The binder covered a patch of a YtkA-like domain-containing protein from Rhodobacterales: a methionine-rich loop with a histidine and acidic side chains, together with the strands and loop beside it.

The target's sequence was: MLSDGRIDVQVYATGNRDVRMDIQFMPDADAIESVDMRPDVNFAMVEMHMDGLTPPLELVEAGVWRVNLKLPMAGLWIVNVGFGEEFAEVQFDAP

The starting antibody Fv was: VH: QVQLQESGAELVRPGASVKLSCKASGYLYTSLATNWVKQRPGQGLEWIGNIIPDTGKANYNQKFKDKATLTVDKSSNTAYIQLSSPTSEDSAVYYCTRPHEETEYWGQGTTLTVSA VL: DIQLTQSPALMSASPGEKVTMTCSASSSVDAVYWYQQKPRSSPKPWIYLTSKLASGVPARFSGSGSGTSYSLTISSMEAEDAATYYCQQGHGSVATFGGGTKLELK

Predicted complex (target, then binder):
Amino acid sequence: MLSDGRIDVQVYATGNRDVRMDIQFMPDADAIESVDMRPDVNFAMVEMHMDGLTPPLELVEAGVWRVNLKLPMAGLWIVNVGFGEEFAEVQFDAP
Amino acid sequence: QVQLQESGAELVRPGASVKLSCKASGYLYTSLATNWVKQRPGQGLEWIGNIIPDTGKANYNQKFKDKATLTVDKSSNTAYIQLSSPTSEDSAVYYCTRPHEETEYWGQGTTLTVSA
Amino acid sequence: DIQLTQSPALMSASPGEKVTMTCSASSSVDAVYWYQQKPRSSPKPWIYLTSKLASGVPARFSGSGSGTSYSLTISSMEAEDAATYYCQQGHGSVATFGGGTKLELK
């Protein structure tokens, strides 16, 4: 029962292929110990082929993570963020 | 195995609308775009446009915006291209393509022949 | 839309020769993709993100470039390399292909 929870993802694409993403994981009360779990993060282009991109992660505090990276191409992107069996998927444009 | 299966060859009269299909099977990432590419006999590749299945949003090469209409049926995992008012200039092979985790998949191509 | 100009349109090479073909963009792009096509076959992904080889592509192939100037190189021509090569870019969600370079075995 450790997979239940809520994942909040905010993506800030600030131009020149630069991206900041903030992640917050709020497990359900019966799974609170999973708040320390490290996310699985993968970026991919929606329209063009590439290998998945796994960025460096910064732990800000328990359940709060931050990503900064420069993407290889501008365009339409998708990021998947997972905490165990809980997943969020976000599409965004990167100028 | 992921495969893109395109509809069979078509022979149509000028002006008769035609709709070609591209069905994906195997592992599928429903959020990734389906692209359409045209190739006339002995000619190069032309990107027609793409469609993002989650939103239904299509992007078009300006050359084709009045010729092609892209749609998707998410329940059957099938993308479509409809060609309006076909002429001999539309006689070509039409490919569908999709990005995937580690490669790009191409359909086998559908030959469209518009009779003179 | 960004135009891609491939040069030369047609070239030939003997086995063992080094081959270089170019793809020039009308304005700066982030990367290009290359496809190989043989007669009566669909194009095959060949090089992605400018310099990464697709699965199964021989190591004699390489890609390079930035901005408006990109190239595909074969370090030592082999007979099976005779094909047409297309470059592609996808800047701003509108993709374009170059006109192709046909490479023939001399």

All structures and binding outcomes here were computed, not measured. Numbering runs sequentially along each chain rather than by an antibody scheme. Binder residues are marked VH or VL, and unmarked residues are the target's.

The first trial combined VH E101P in CDR-H3 with VL Y48W in the framework. VH Glu101 had grazed the loop from His49 to Gly52, while VL Tyr48 had packed against His49, Met50 and Asp51 and hydrogen-bonded to Asp51. The pair yielded a tighter predicted binder and was carried forward. The tryptophan lost the Met50 contact and the hydrogen bond, and the proline still only grazed the loop, but VH Glu104 now met His49 and VH Asp54 bonded to Gln91. Removing a negative charge near Asp51 may have helped, though neither change was tested alone.

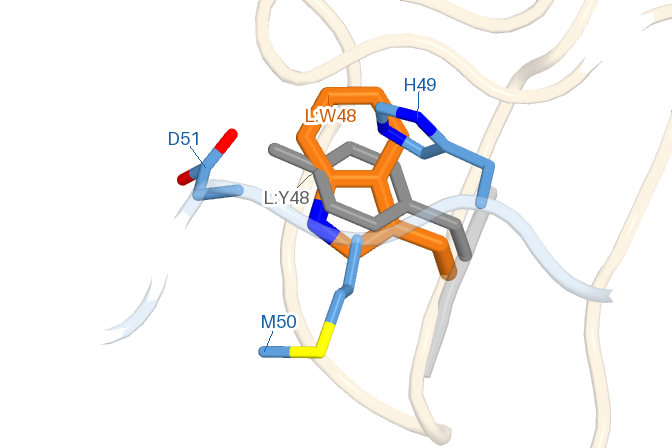
VL Y48W beside His49, Met50 and Asp51, with the old side chain gray, the new one orange and the target's residues blue. Dashes in these pictures mark polar contacts in a single prediction; the text follows the consensus of the predictions, so the two can differ.

The second trial made VL L49D in CDR-L2, where leucine had rested on Met50, Pro72 and Met73. The predicted affinity was compromised. The aspartate gave up that packing and sat near Asp51, probably trading a good hydrophobic fit for charge repulsion.

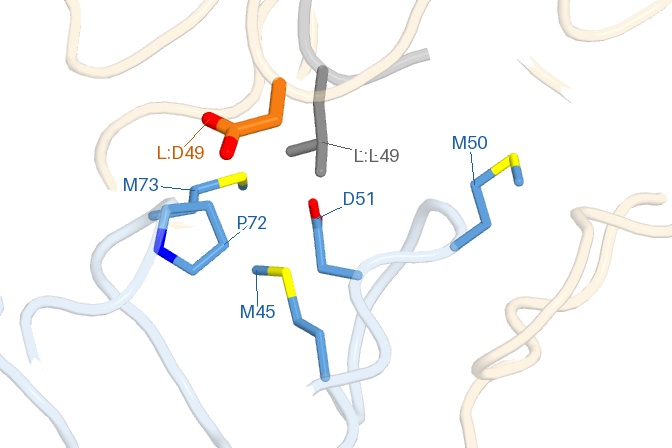
VL L49D with Met45, Met50, Asp51, Pro72 and Met73.

The third trial paired VH S31K in CDR-H1 with VL G90H in CDR-L3. The serine had hydrogen-bonded to Glu89, and the glycine had hardly reached Met48. With both introduced into the best design so far, predicted binding declined. The lysine formed a salt bridge with Glu89 and the histidine packed on Met45, Met48 and Met73, but the first trial's new contacts disappeared, perhaps outweighing those gains.

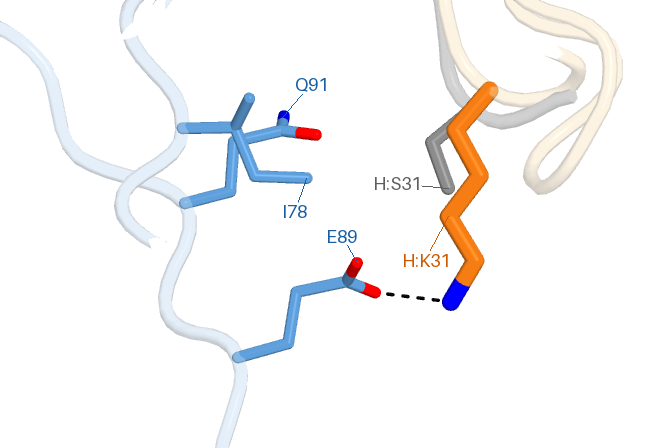
VH S31K with Ile78, Glu89 and Gln91.

The fourth trial brought VH K57R in CDR-H2, where lysine had no lasting target contact, and VH T103Y in CDR-H3, where threonine had brushed His49. The predicted change in binding was essentially none, and neither was kept. Neither new side chain engaged the target steadily, which probably explained the tie.

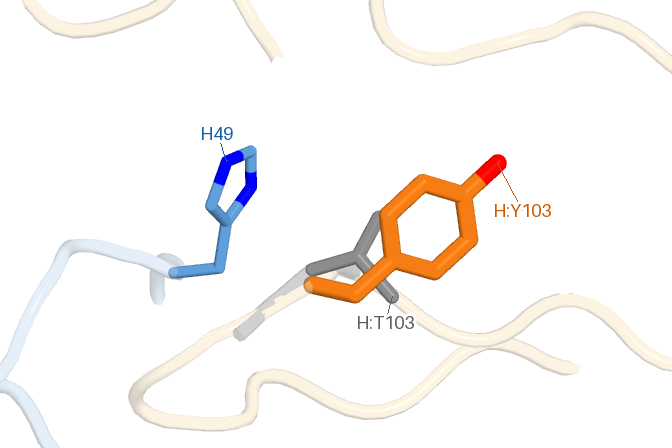
VH T103Y near His49.

The fifth trial took VH T103Y alone, again replacing that faint touch on His49. In a word, the prediction was neutral, and threonine stayed. The tyrosine also just brushed His49, so its large ring apparently found little to pack against.

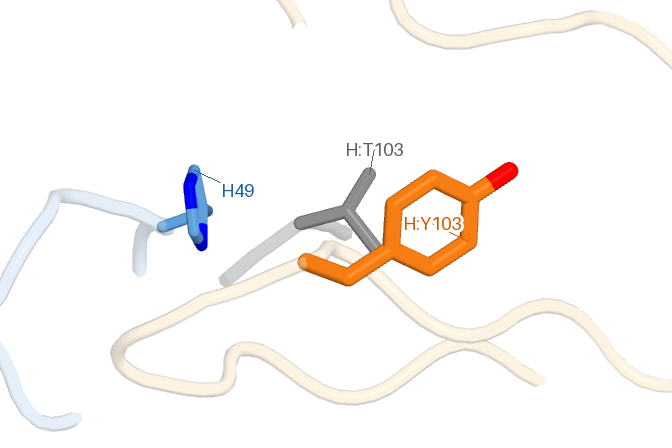
VH T103Y, as a single change, near His49.

The sixth trial joined VH S31K to VH T103Y, replacing the Glu89 hydrogen-bond partner and the residue skimming His49. Predicted binding came out far weaker than for the best design so far. The binder shifted, neither new residue held a contact, and VH Asp54 lost Gln91. Since the tyrosine alone had been neutral, the lysine or the combination was the likelier cause.

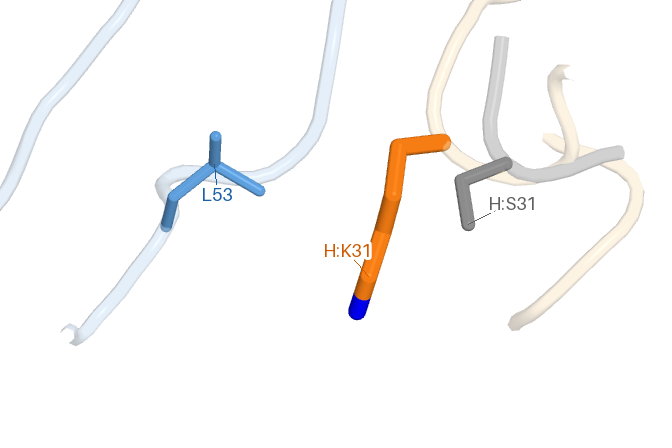
VH S31K near Leu53, with the old binder laid onto the new pose.

The seventh trial changed CDR-H3 with VH P99R and VH E102M. The proline had packed on Met48 and His49, and the glutamate had barely reached His49. Together they yielded a much looser predicted binder. No reliable pose emerged, so contacts offered no explanation, though a long, charged arginine might fit poorly where a compact ring had lain.

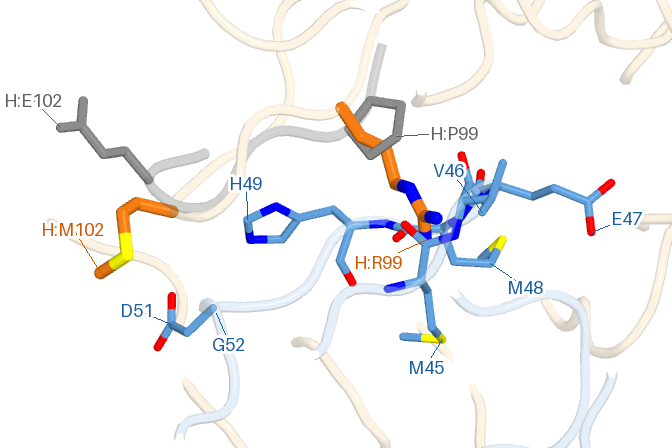
VH P99R and VH E102M laid onto the earlier design's pose, with Met45 through His49, Asp51 and Gly52.

The eighth trial combined VH S31K, VH T103Y and VL S93H in CDR-L3. The old residues had, respectively, bonded to Glu89, grazed His49 and bonded to Glu47. Predicted affinity was conserved, and the set was not adopted. VL His93 kept the Glu47 bond, added one to Asp93 and packed on Gly75 and Leu76, while VH Lys31 formed a salt bridge with Glu89. Compared with the sixth trial, the histidine seemed to compensate for a costly pair. As in both earlier trials with VH Lys31, the Gln91 bond was lost.

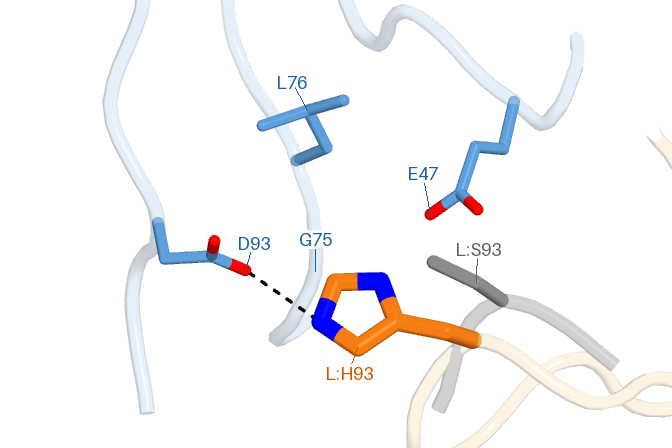
VL S93H with Glu47, Gly75, Leu76 and Asp93.

The ninth trial made VH E102T, at the glutamate that lay just within reach of His49. Predicted binding declined. The threonine brushed Met50 instead, and VH Pro101 gained a backbone hydrogen bond to Gly52. These contacts did not explain the loss.

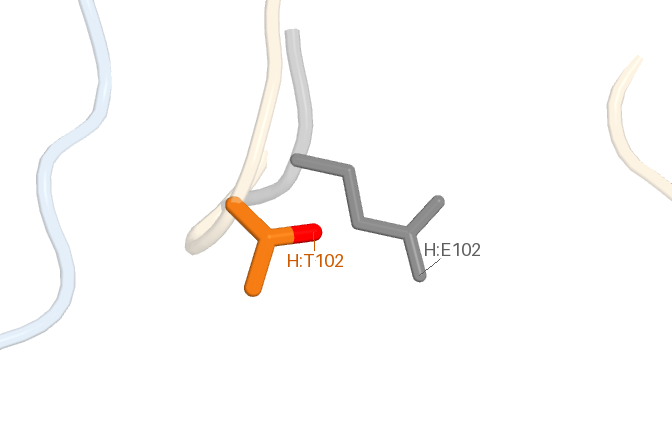
VH E102T, with no target residue close enough to be drawn.

The tenth trial coupled VH P99G with VL G90E, replacing the proline on Met48 and His49 and the glycine at the edge of Met48. The predicted change in binding was a large decrease. The model found no convincing pose. Glycine may have loosened CDR-H3, or glutamate may have been unwelcome near Met48 and Glu47, but the two could not be separated.

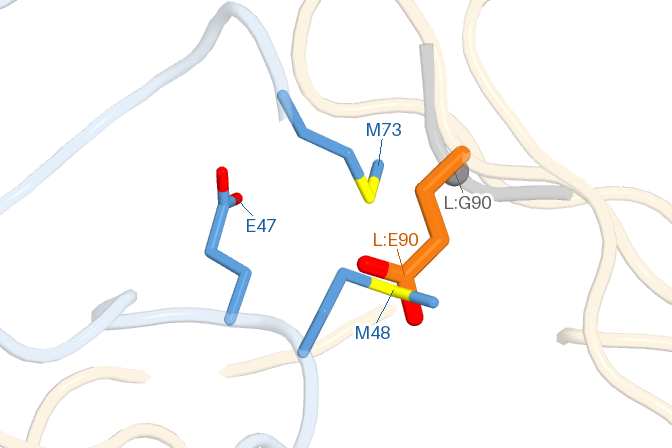
VL G90E laid onto the earlier design's pose, with Glu47, Met48 and Met73.

The eleventh trial applied VH D54N in CDR-H2, VL W48Y and VL G90H. The aspartate had bonded to Gln91 while lying near the like-charged Glu89, the tryptophan had packed on His49 and Asp51, and the glycine had barely met Met48. The predicted verdict was better, and this became the best design so far. Asparagine kept the Gln91 bond without the charge, the restored tyrosine regained Met50 and its Asp51 bond, and histidine packed on Met48. Each was a plausible contributor, but none was isolated.

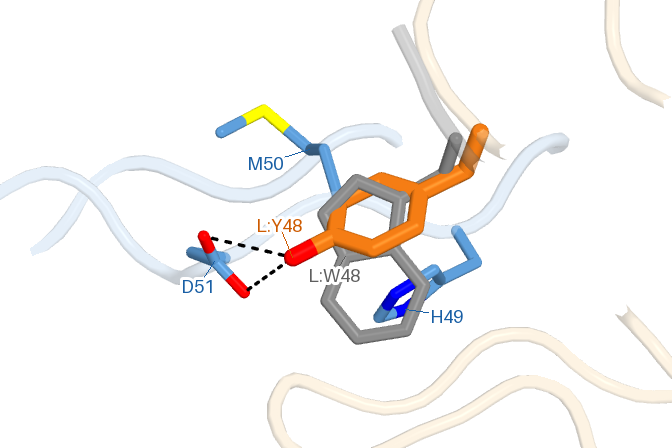
VL W48Y with His49, Met50 and Asp51.

The twelfth trial made VH L32V in CDR-H1 and VL A31L in CDR-L1, whose old side chains had packed on Val46 and Met73, respectively. Predicted binding came out far weaker. The valine still touched Val46, but the new leucine lay on Met48, and neighboring binder residues lost contacts with Glu47, Leu76 and Met73. Resizing these side chains probably disturbed how the binder sat.

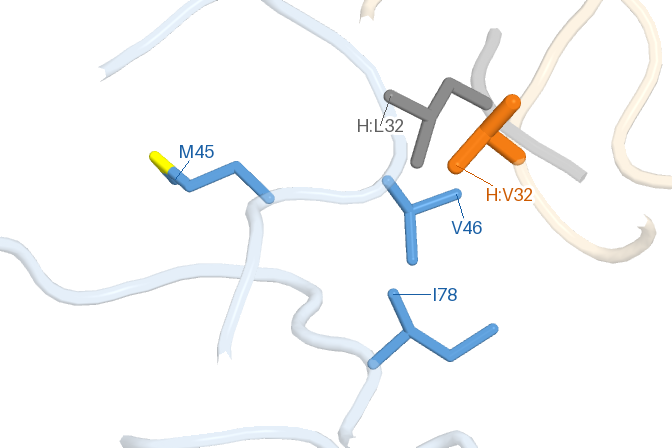
VH L32V with Met45, Val46 and Ile78.

The thirteenth trial tried VL L49D on the updated design, where leucine still covered Met50, Pro72 and Met73. It yielded a much looser predicted binder. Again the packing vanished and the aspartate lay near Asp51, strengthening the inference that this spot suited a nonpolar side chain over an acid.

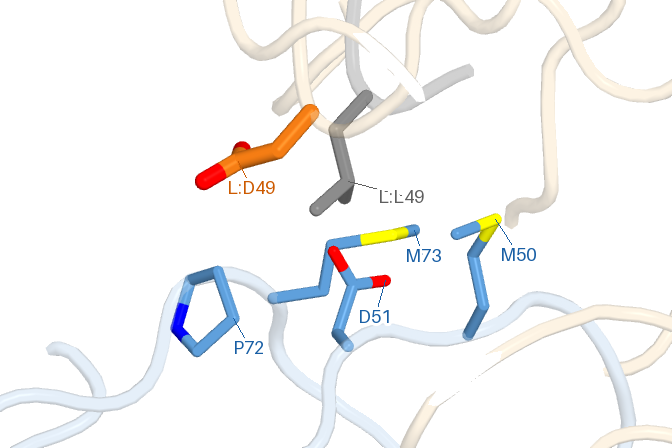
VL L49D with Met50, Asp51, Pro72 and Met73.

The fourteenth trial combined VH P99F with VL D30M in CDR-L1. The proline had packed on Glu47, Met48 and His49. The aspartate had formed a salt bridge with Arg17, touched Met73 and bonded to the backbone of Ala74. Predicted affinity was severely compromised, and no dependable pose remained. Every replacement of VH Pro99, whether charged, tiny or aromatic, had ended this way, suggesting that its shape mattered, although each came with a second change.

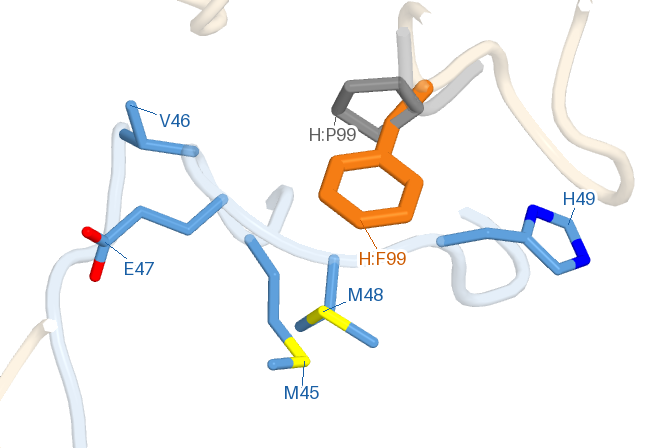
VH P99F laid onto the earlier design's pose, with Met45 through His49.

The fifteenth trial made VL Y33L in CDR-L1. The tyrosine had packed on Met48, His49 and Met73 and hydrogen-bonded to the backbone of His49. Predicted binding improved, and the change was kept. Leucine touched only Met48, but CDR-H3 gained backbone hydrogen bonds, from VH Pro101 to Gly52 and from VH Thr103 to His49. The smaller side chain may have let the two loops settle together.

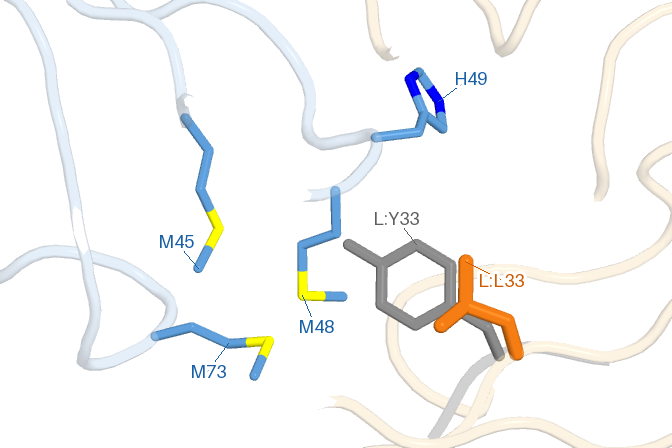
VL Y33L with Met45, Met48, His49 and Met73.

This design was the best overall, carrying VH D54N, VH E101P, VL Y33L and VL G90H, and was predicted to bind far better than the start.

Its sequence was: VH: QVQLQESGAELVRPGASVKLSCKASGYLYTSLATNWVKQRPGQGLEWIGNIIPNTGKANYNQKFKDKATLTVDKSSNTAYIQLSSPTSEDSAVYYCTRPHPETEYWGQGTTLTVSA VL: DIQLTQSPALMSASPGEKVTMTCSASSSVDAVLWYQQKPRSSPKPWIYLTSKLASGVPARFSGSGSGTSYSLTISSMEAEDAATYYCQQHHGSVATFGGGTKLELK

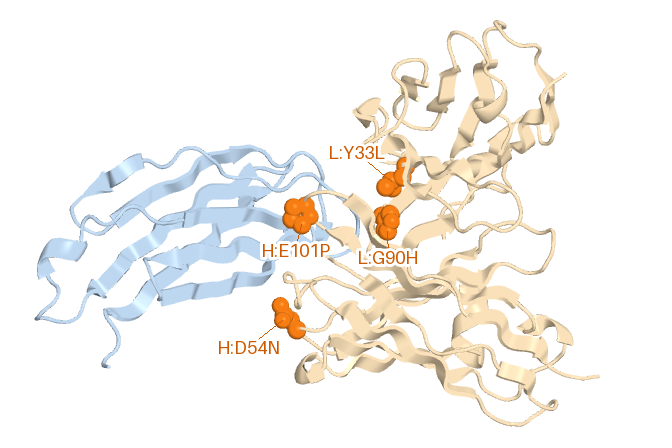
The final complex, with the target pale blue, the binder pale orange and side chains differing from the start as orange spheres.

The predictions favored a close fit along the target's loop from Val46 to Gly52. Nonpolar side chains carried the packing: VH Leu32 and VH Ile52 on Val46, VH Pro99 and VL Leu33 on Met48, and VL Leu49 on Met50 and Met73. VL His90 also covered Met48, while the backbones of VH Ala33 and CDR-H3 bonded to the loop. The target's acids were met mostly by neutral hydrogen-bond donors: VH Asn50 and VL Ser93 at Glu47, VH Ser31 and VH Asn54 at Glu89, and VL Tyr48 at Asp51, supported by a salt bridge from VL Lys52.

The predictions argued against an acid at VL 49 and threonine at VH 102 and, less directly, against replacing VH Pro99, placing lysine at VH 31, or resizing VH 32 and VL 31 together. Extra bulk at VH 103 brought no predicted gain, whereas less bulk at VL 33 did, so the fit of the whole interface appeared to matter more than the reach of any one side chain.